Q: What surface does this 75-residue minibinder cover on its target, the catalytic chain of ferredoxin-thioredoxin reductase from Laminariales?

The target sequence is: MHSTKSENFYNRLKEMHNFAEIYAKQTNTFFCLDPSITSVIITGLATYKDQYGVPLCPCRNFRSEKAEIELNYWVCPCVSMRERKECHCKLFVQPNDSSASETQKISLDTIYKNL

The starting binder is: QLSIEERRENLAILRRLIRHELKKLPPEEREKYRKEFRKLARKAIKDPTPEAIEKVRRLYRRIVLYNSGKPVPLQ

Backbone model:
């Protein structure tokens, strides 16, 4: 059975959703107060993973996606997030940040509504 | 609930997301969406109301759905 183009995208979206919830819990970081931001960043990760096979940071302006894949600096979780818990997209927010919600969960329905 | 600075930061994120999706479009569609993006972004940058930012987010949704092969909702 072959997946359609849009079905593949939605599978990547579910993967990125699961990753985000697991990683937030593992790092003791929280999603943004504005769940539409969480939703669009997860969507952006999914579009990169669907197109390039890796979830490049959607908030970074790349000159060459191919070069960045090889460097693995801005593949989510990027180096700044892995080393310092600094996610400049506001996907993973430290609890002392004014943008932090109290939650490490977001429903797929919320993501779909903001898609 | 969000401060004006938080709304400006969220807008910057949306603008970056849109720029990445625009690169994926065929040239004809890219130019159409770029013109709409510039109009909506200029208005939201000048006055970052929740409504103005929501229009930019809806443009992002339309481009993502187009690039994923789903029909774009008519509005």
């Amino acid at each position: 059975m072959h997946s359609t183009k849009s079905e593949n995208f939605y599978n990547r979206l579910k993967e990125m959703h699961n990753f985000a919830e697991i990683y937030a819990k593992q790092t003791n970081t929280f999603f943004c107060l504005d769940p539409s931001i969480t939703s669009v960043i997860i969507t952006g990760l999914a579009t990169y993973k669907d197109q390039y096979g890796v979830p490049l940071c959607p908030c970074r302006n790349f000159r060459s996606e191919k070069a960045e894949i090889e460097l693995n600096y801005w593949v989510c979780p990027c180096v700044s997030m892995r080393e310092r818990k600094e996610c400049h997209c506001k996907l993973f927010v430290q609890p002392n940040d004014s943008s932090a919600s109290e939650t490490q969960k977001i429903s797929l329905d919320t993501i779909y509504k903001n898609l | 609930q969000l401060s004006i600075e938080e709304r400006r930061e969220n807008l910057a994120i949306l603008r970056r997301l849109i720029r990445h999706e625009l690169k994926k479009l065929p040239p004809e569609e890219r130019e159409k969406y770029r013109k709409e993006f510039r109009k909506l972004a200029r208005k939201a940058i000048k006055d970052p109301t929740p409504e103005a930012i929501e229009k930019v987010r809806r443009l992002y949704r339309r481009i993502v759905l187009y690039n994923s092969g789903k029909p774009v909702p008519l509005q």

A: It covers a target helix carrying I37, V40, T43 and Y48, the loop around P58 and C59, and patches near both ends of the chain. The binder's first helix lies against the target helix and loop, while its third reaches target F9, V40 and L115. All structures and outcomes here are computed, and none has been checked by experiment.

Q: Is the R16F candidate worse at binding than the starting design?

A: Yes, it is predicted to be far worse. Binder R16, in the first helix, rests against target C59. With phenylalanine there, no reliable bound arrangement emerges, so the new contacts are unknown. A rigid ring may suit this loop less well than a flexible, polar side chain.

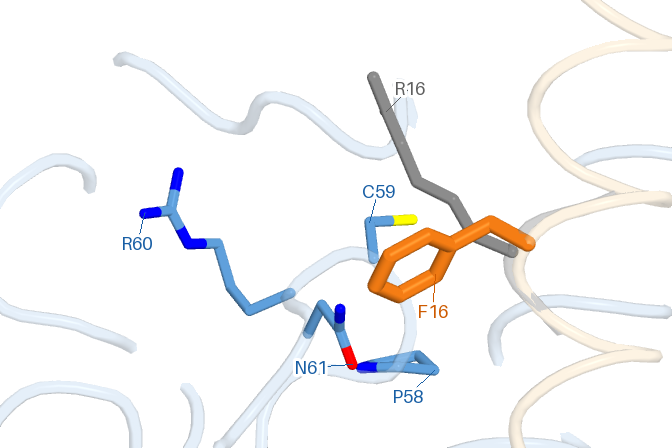
R16F is shown near target P58, C59, R60 and N61, with the old side chain gray, the new one orange and target residues blue. Each close-up shows one of several predicted models, with close polar atoms joined by dashes; the text follows the consensus of the predictions, so the two can differ.

Q: True or false: relative to the starting design, R57F would favor binding.

A: False; it is expected to disfavor binding strongly. Binder R57, in the third helix, touches target V40 and N114 and hydrogen-bonds to the N114 backbone. Phenylalanine's side chain cannot make that bond, which may matter, though this candidate cannot be placed with confidence either. The starting design remains the current lead.

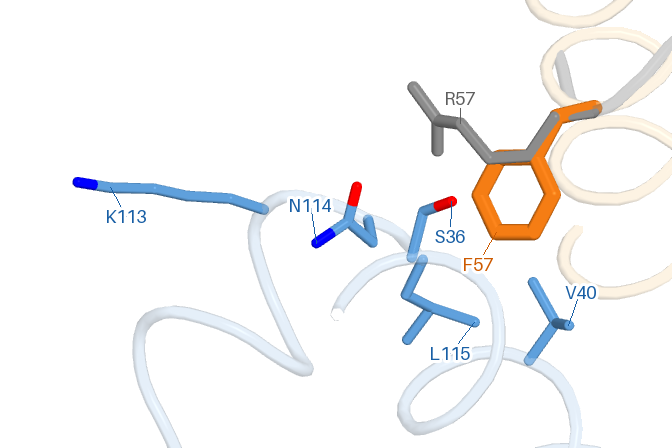
R57F is overlaid on the earlier design's pose, beside target V40, N114 and L115.

Q: I'm worried I13T might wreck binding. Should I be?

A: No, predicted binding improves greatly, and this becomes the current lead. In the first helix, binder I13 contacts target I41, C59 and C89, whereas T13 sits against P58 and C59. The smaller, more polar threonine may fit more comfortably beside that loop.

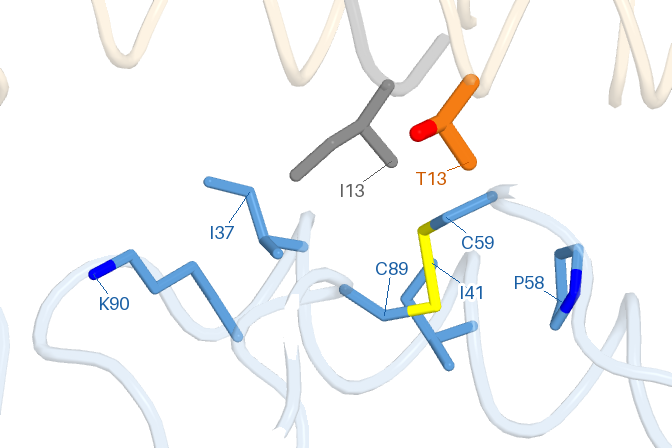
I13T is shown with target I41, P58, C59 and C89.

Q: Does the E9K candidate bind worse than the current lead?

A: Yes, far worse in the prediction. Binder E9, in the first helix, forms a salt bridge with target K90 in the starting design, but has no lasting contact in the current lead, and neither does its replacement. Repulsion from target K90 is possible, but direct contacts don't explain the drop.

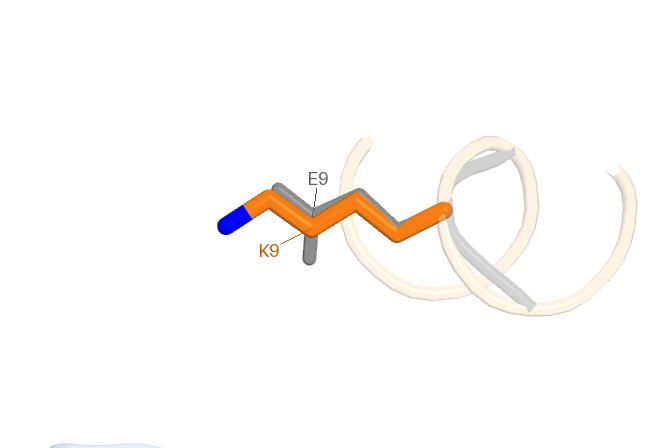
E9K is shown with the old binder overlaid on the new pose and no target residue close enough to draw.

Q: True or false: H20M would improve on the current lead.

A: False; modelled binding weakens. Binder H20, in the first helix, lies against target Y48, Q51 and Y52 and hydrogen-bonds to Q51. Methionine keeps only Y48, and binder E21 loses target T47. Reduced coverage of this target helix may outweigh the contacts gained elsewhere.

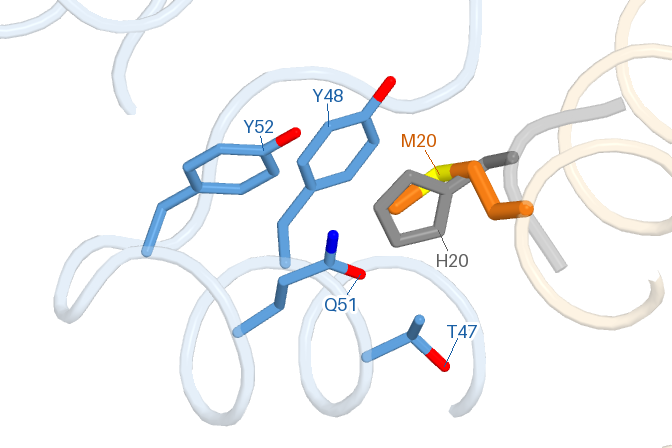
H20M is shown with target T47, Y48, Q51 and Y52.

Q: Should I worry that S68A might spoil binding?

A: No, it is predicted to help, and it joins I13T in the current lead. Both serine and alanine at this third-helix position touch target F9 and make a backbone-to-backbone hydrogen bond with target S6. The hydroxyl therefore looks dispensable. Alanine may help by favoring the helix or by offering the aromatic ring a less polar neighbor.

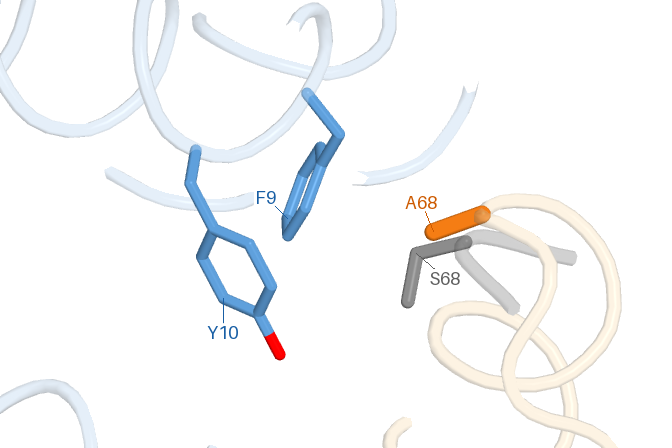
S68A is shown beside target F9 and Y10.

Q: Is the H20L candidate worse at binding than the current lead?

A: No, they are predicted to be comparable, so histidine stays. Binder H20 here touches target T47, Y48 and Y52 and hydrogen-bonds to Q51. Leucine touches T47, Y48 and Q51, bonding to Q51 through its own backbone. That looks like a roughly even exchange.

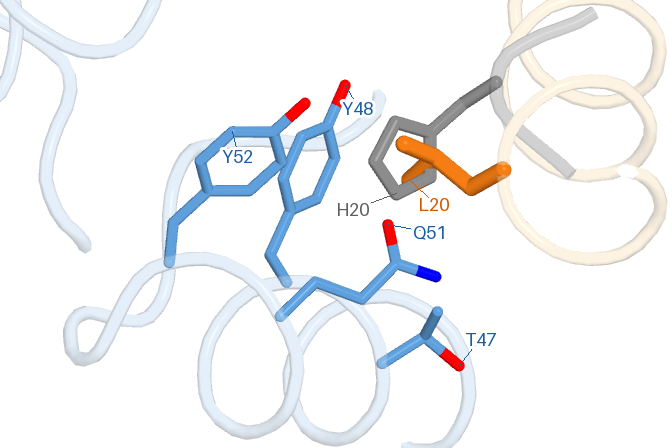
H20L is shown with target T47, Y48, Q51 and Y52.

Q: True or false: L65D would favor binding.

A: False; the computed result is worse. Binder L65, in the third helix, only grazes target Y10. Aspartate gains a hydrogen bond to it, but binder Y60 loses target V40. The new bond may not repay that loss or aspartate's poor tendency to form helices.

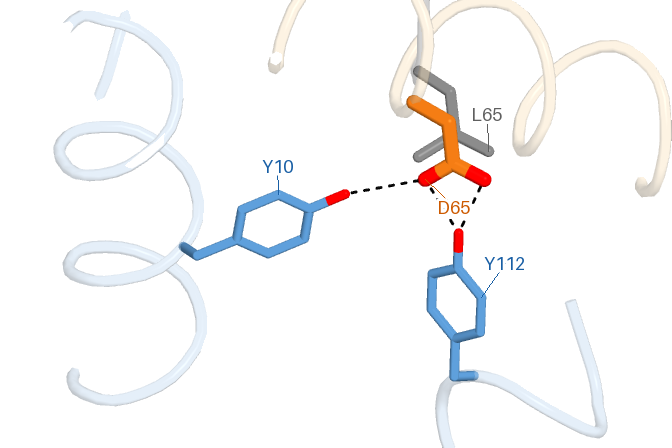
L65D is shown near target Y10 and Y112.

Q: I'm concerned R57V could damage binding. Should I be?

A: Yes, binding is predicted to worsen sharply. Valine preserves the contact with target V40 but loses arginine's contact and hydrogen bond with target N114. Together with R57F, this suggests that hydrophobic bulk is insufficient, and that the position needs a long hydrogen-bond donor reaching the end of the target chain.

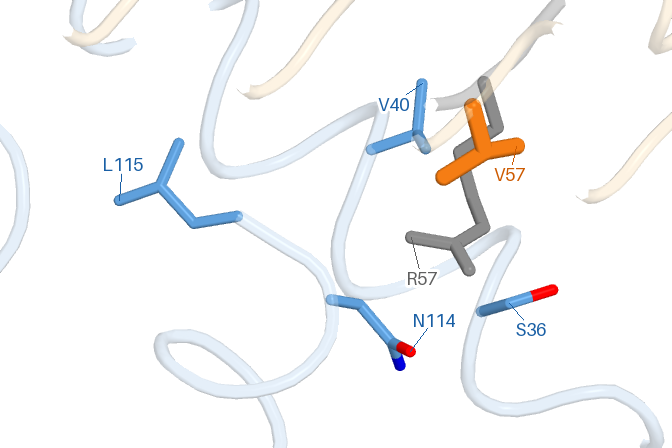
R57V is shown with target S36, V40, N114 and L115.

Q: Is the N10F candidate a weaker binder than the current lead?

A: No, it is predicted to be stronger, and N10F is carried forward with I13T and S68A. Binder N10, in the first helix, touches target I37, while phenylalanine spans both I37 and V40. The broad ring probably covers these hydrophobic side chains better than a small amide can.

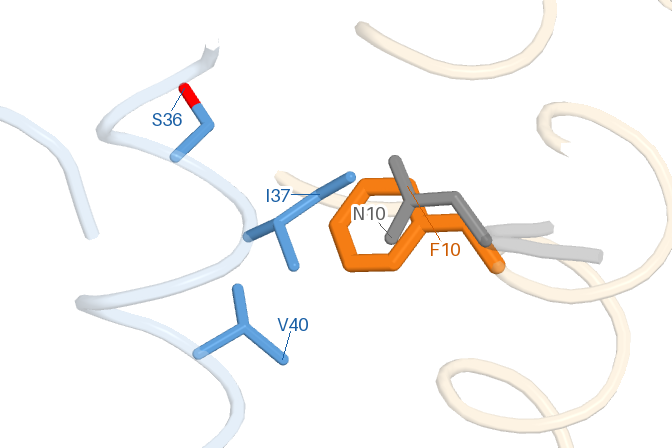
N10F is shown beside target S36, I37 and V40.

Q: True or false: with F10 in place, H20L would favor binding.

A: False; predicted binding is about the same, and the mutation is left out. Binder H20 now touches target Y48, Q51 and Y52, while leucine touches T47 and Y48. The site seems to accept either way of covering the helix, although the methionine result shows that not every hydrophobic residue will do.

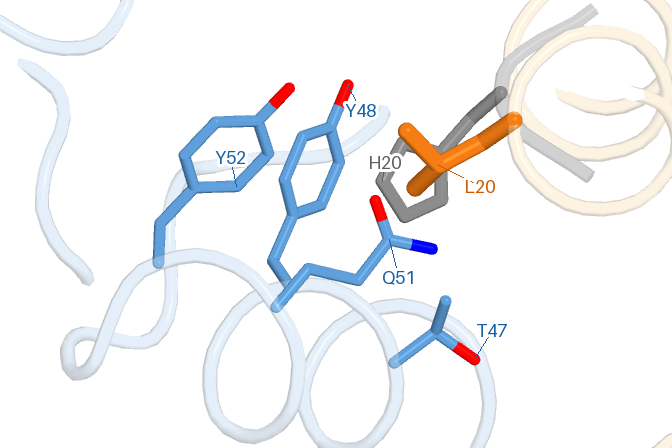
H20L is shown near target T47, Y48, Q51 and Y52.

Q: Is there reason to fear that K24Q hurts binding?

A: No, it appears to leave predicted binding alone, so the current lead stands. Binder K24, in the first helix, brushes target T47 and Q51, and glutamine forms a hydrogen bond with Q51. At the interface edge, such a bond may simply replace one with water.

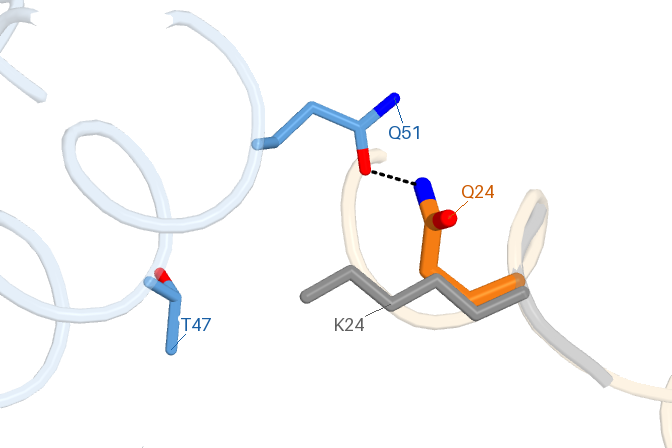
K24Q is shown with target T47 and Q51.

Q: Does the N67Y candidate bind worse than the current lead?

A: Yes, it is modelled as worse. Binder N67, in the third helix, hardly reaches target K5, whereas tyrosine lies against it and forms a hydrogen bond. Meanwhile, binder R16 loses its packing against target C59 and its bond to N61, and binder V64 trades target T43 for F9. The larger ring may gain its contact by shifting the rest of the interface.

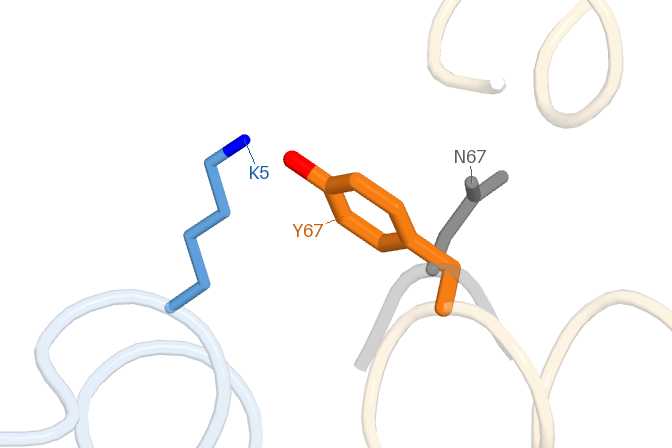
N67Y is shown beside target K5.

Q: True or false: L17A would strengthen binding.

A: False; it is expected to weaken it. Binder L17, in the first helix, fills the space between target G44, Y48 and P58. Alanine only skims P58, and binder T13 loses its contact with that proline. Because glycine has no side chain, target G44 probably leaves a hollow that leucine can fill and alanine cannot.

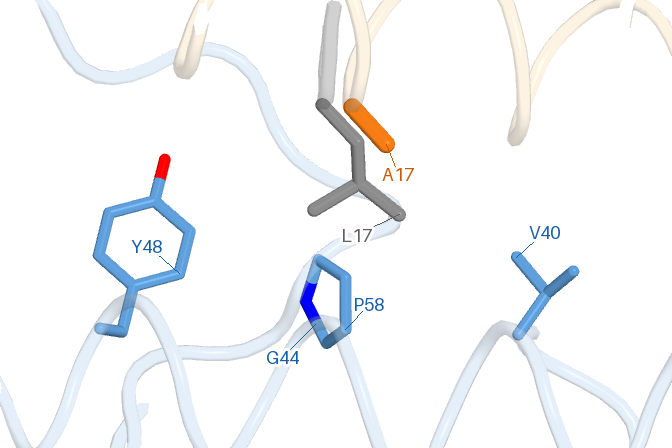
L17A is shown with target V40, G44, Y48 and P58.

Q: I'm worried about Y60L. Should I be?

A: Yes, predicted binding declines. Binder Y60, in the third helix, bridges target V40, T43 and L115, while leucine makes only faint contact with V40. Neighboring binder R57 and R61 also lose contacts near the target's C-terminus. Tyrosine's length and flat face seem suited to joining these patches.

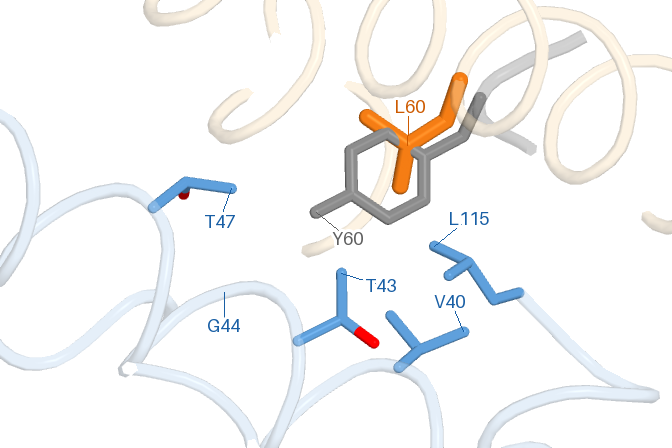
Y60L is shown with target V40, T43 and L115.

Q: Is the K70G candidate worse at binding than the current lead?

A: No, the predictions are comparable, and lysine stays. Binder K70 sits in a loop and scarcely meets target S6, and glycine has no persistent contact. There is apparently little interaction to lose.

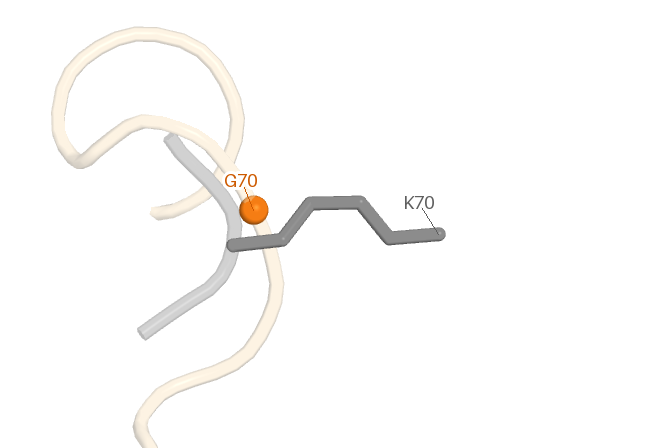
K70G is shown with no target residue close enough to draw.

Q: True or false: relative to the current lead, F10L would favor binding.

A: False; it is predicted to be much worse. Leucine keeps target I37 but loses V40, and other contacts go too, including binder L17 with target Y48 and binder Y60 with target L115. Neither asparagine nor leucine reaches V40 from here, so the ring's reach probably matters beyond hydrophobicity alone.

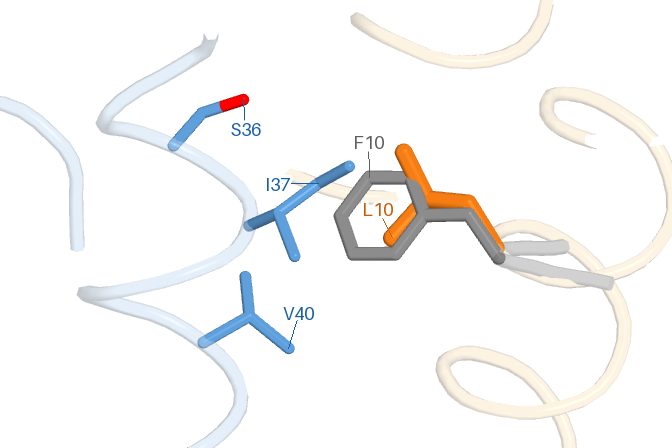
F10L is shown beside target S36, I37 and V40.

Q: Which candidate comes out best overall?

A: I13T+S68A+N10F, which has a confidently modelled interface and far better predicted binding than the start.

Its sequence is: QLSIEERREFLATLRRLIRHELKKLPPEEREKYRKEFRKLARKAIKDPTPEAIEKVRRLYRRIVLYNAGKPVPLQ

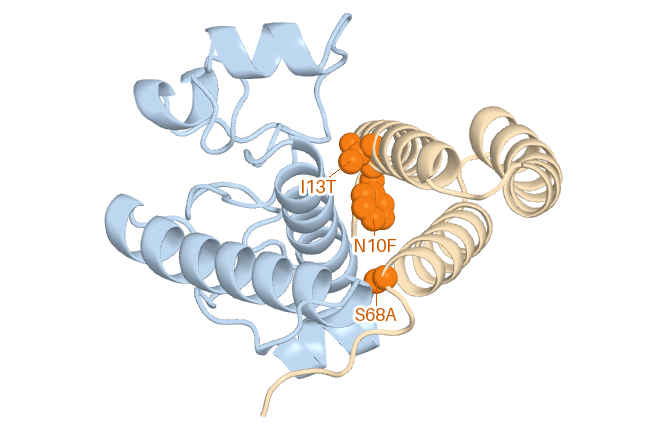
The whole final complex is shown with the target pale blue, the binder pale orange and side chains that differ from the start as orange spheres.

Q: What does this target want from a binder?

A: On the binder's first helix, the predictions favor phenylalanine at 10 across target I37 and V40, a small threonine at 13 beside target P58, and arginine at 16 hydrogen-bonding to target C59 and N61. They favor leucine's bulk at 17 over target G44, and accept histidine or leucine at 20 against target Y48.

On the third helix, they favor arginine at 57 bonding to the backbone of target N114 and L115, tyrosine at 60 spanning target V40, T43 and L115, and alanine at 68 against target F9.

They disfavor replacing either of those arginines with the hydrophobic residues tried, shrinking binder positions 10, 17 or 60, and placing lysine at 9 or methionine at 20. New hydrogen bonds at the rim bring no predicted benefit: glutamine at binder position 24 is neutral, while aspartate at 65 and tyrosine at 67 are worse, perhaps because they disturb more central contacts.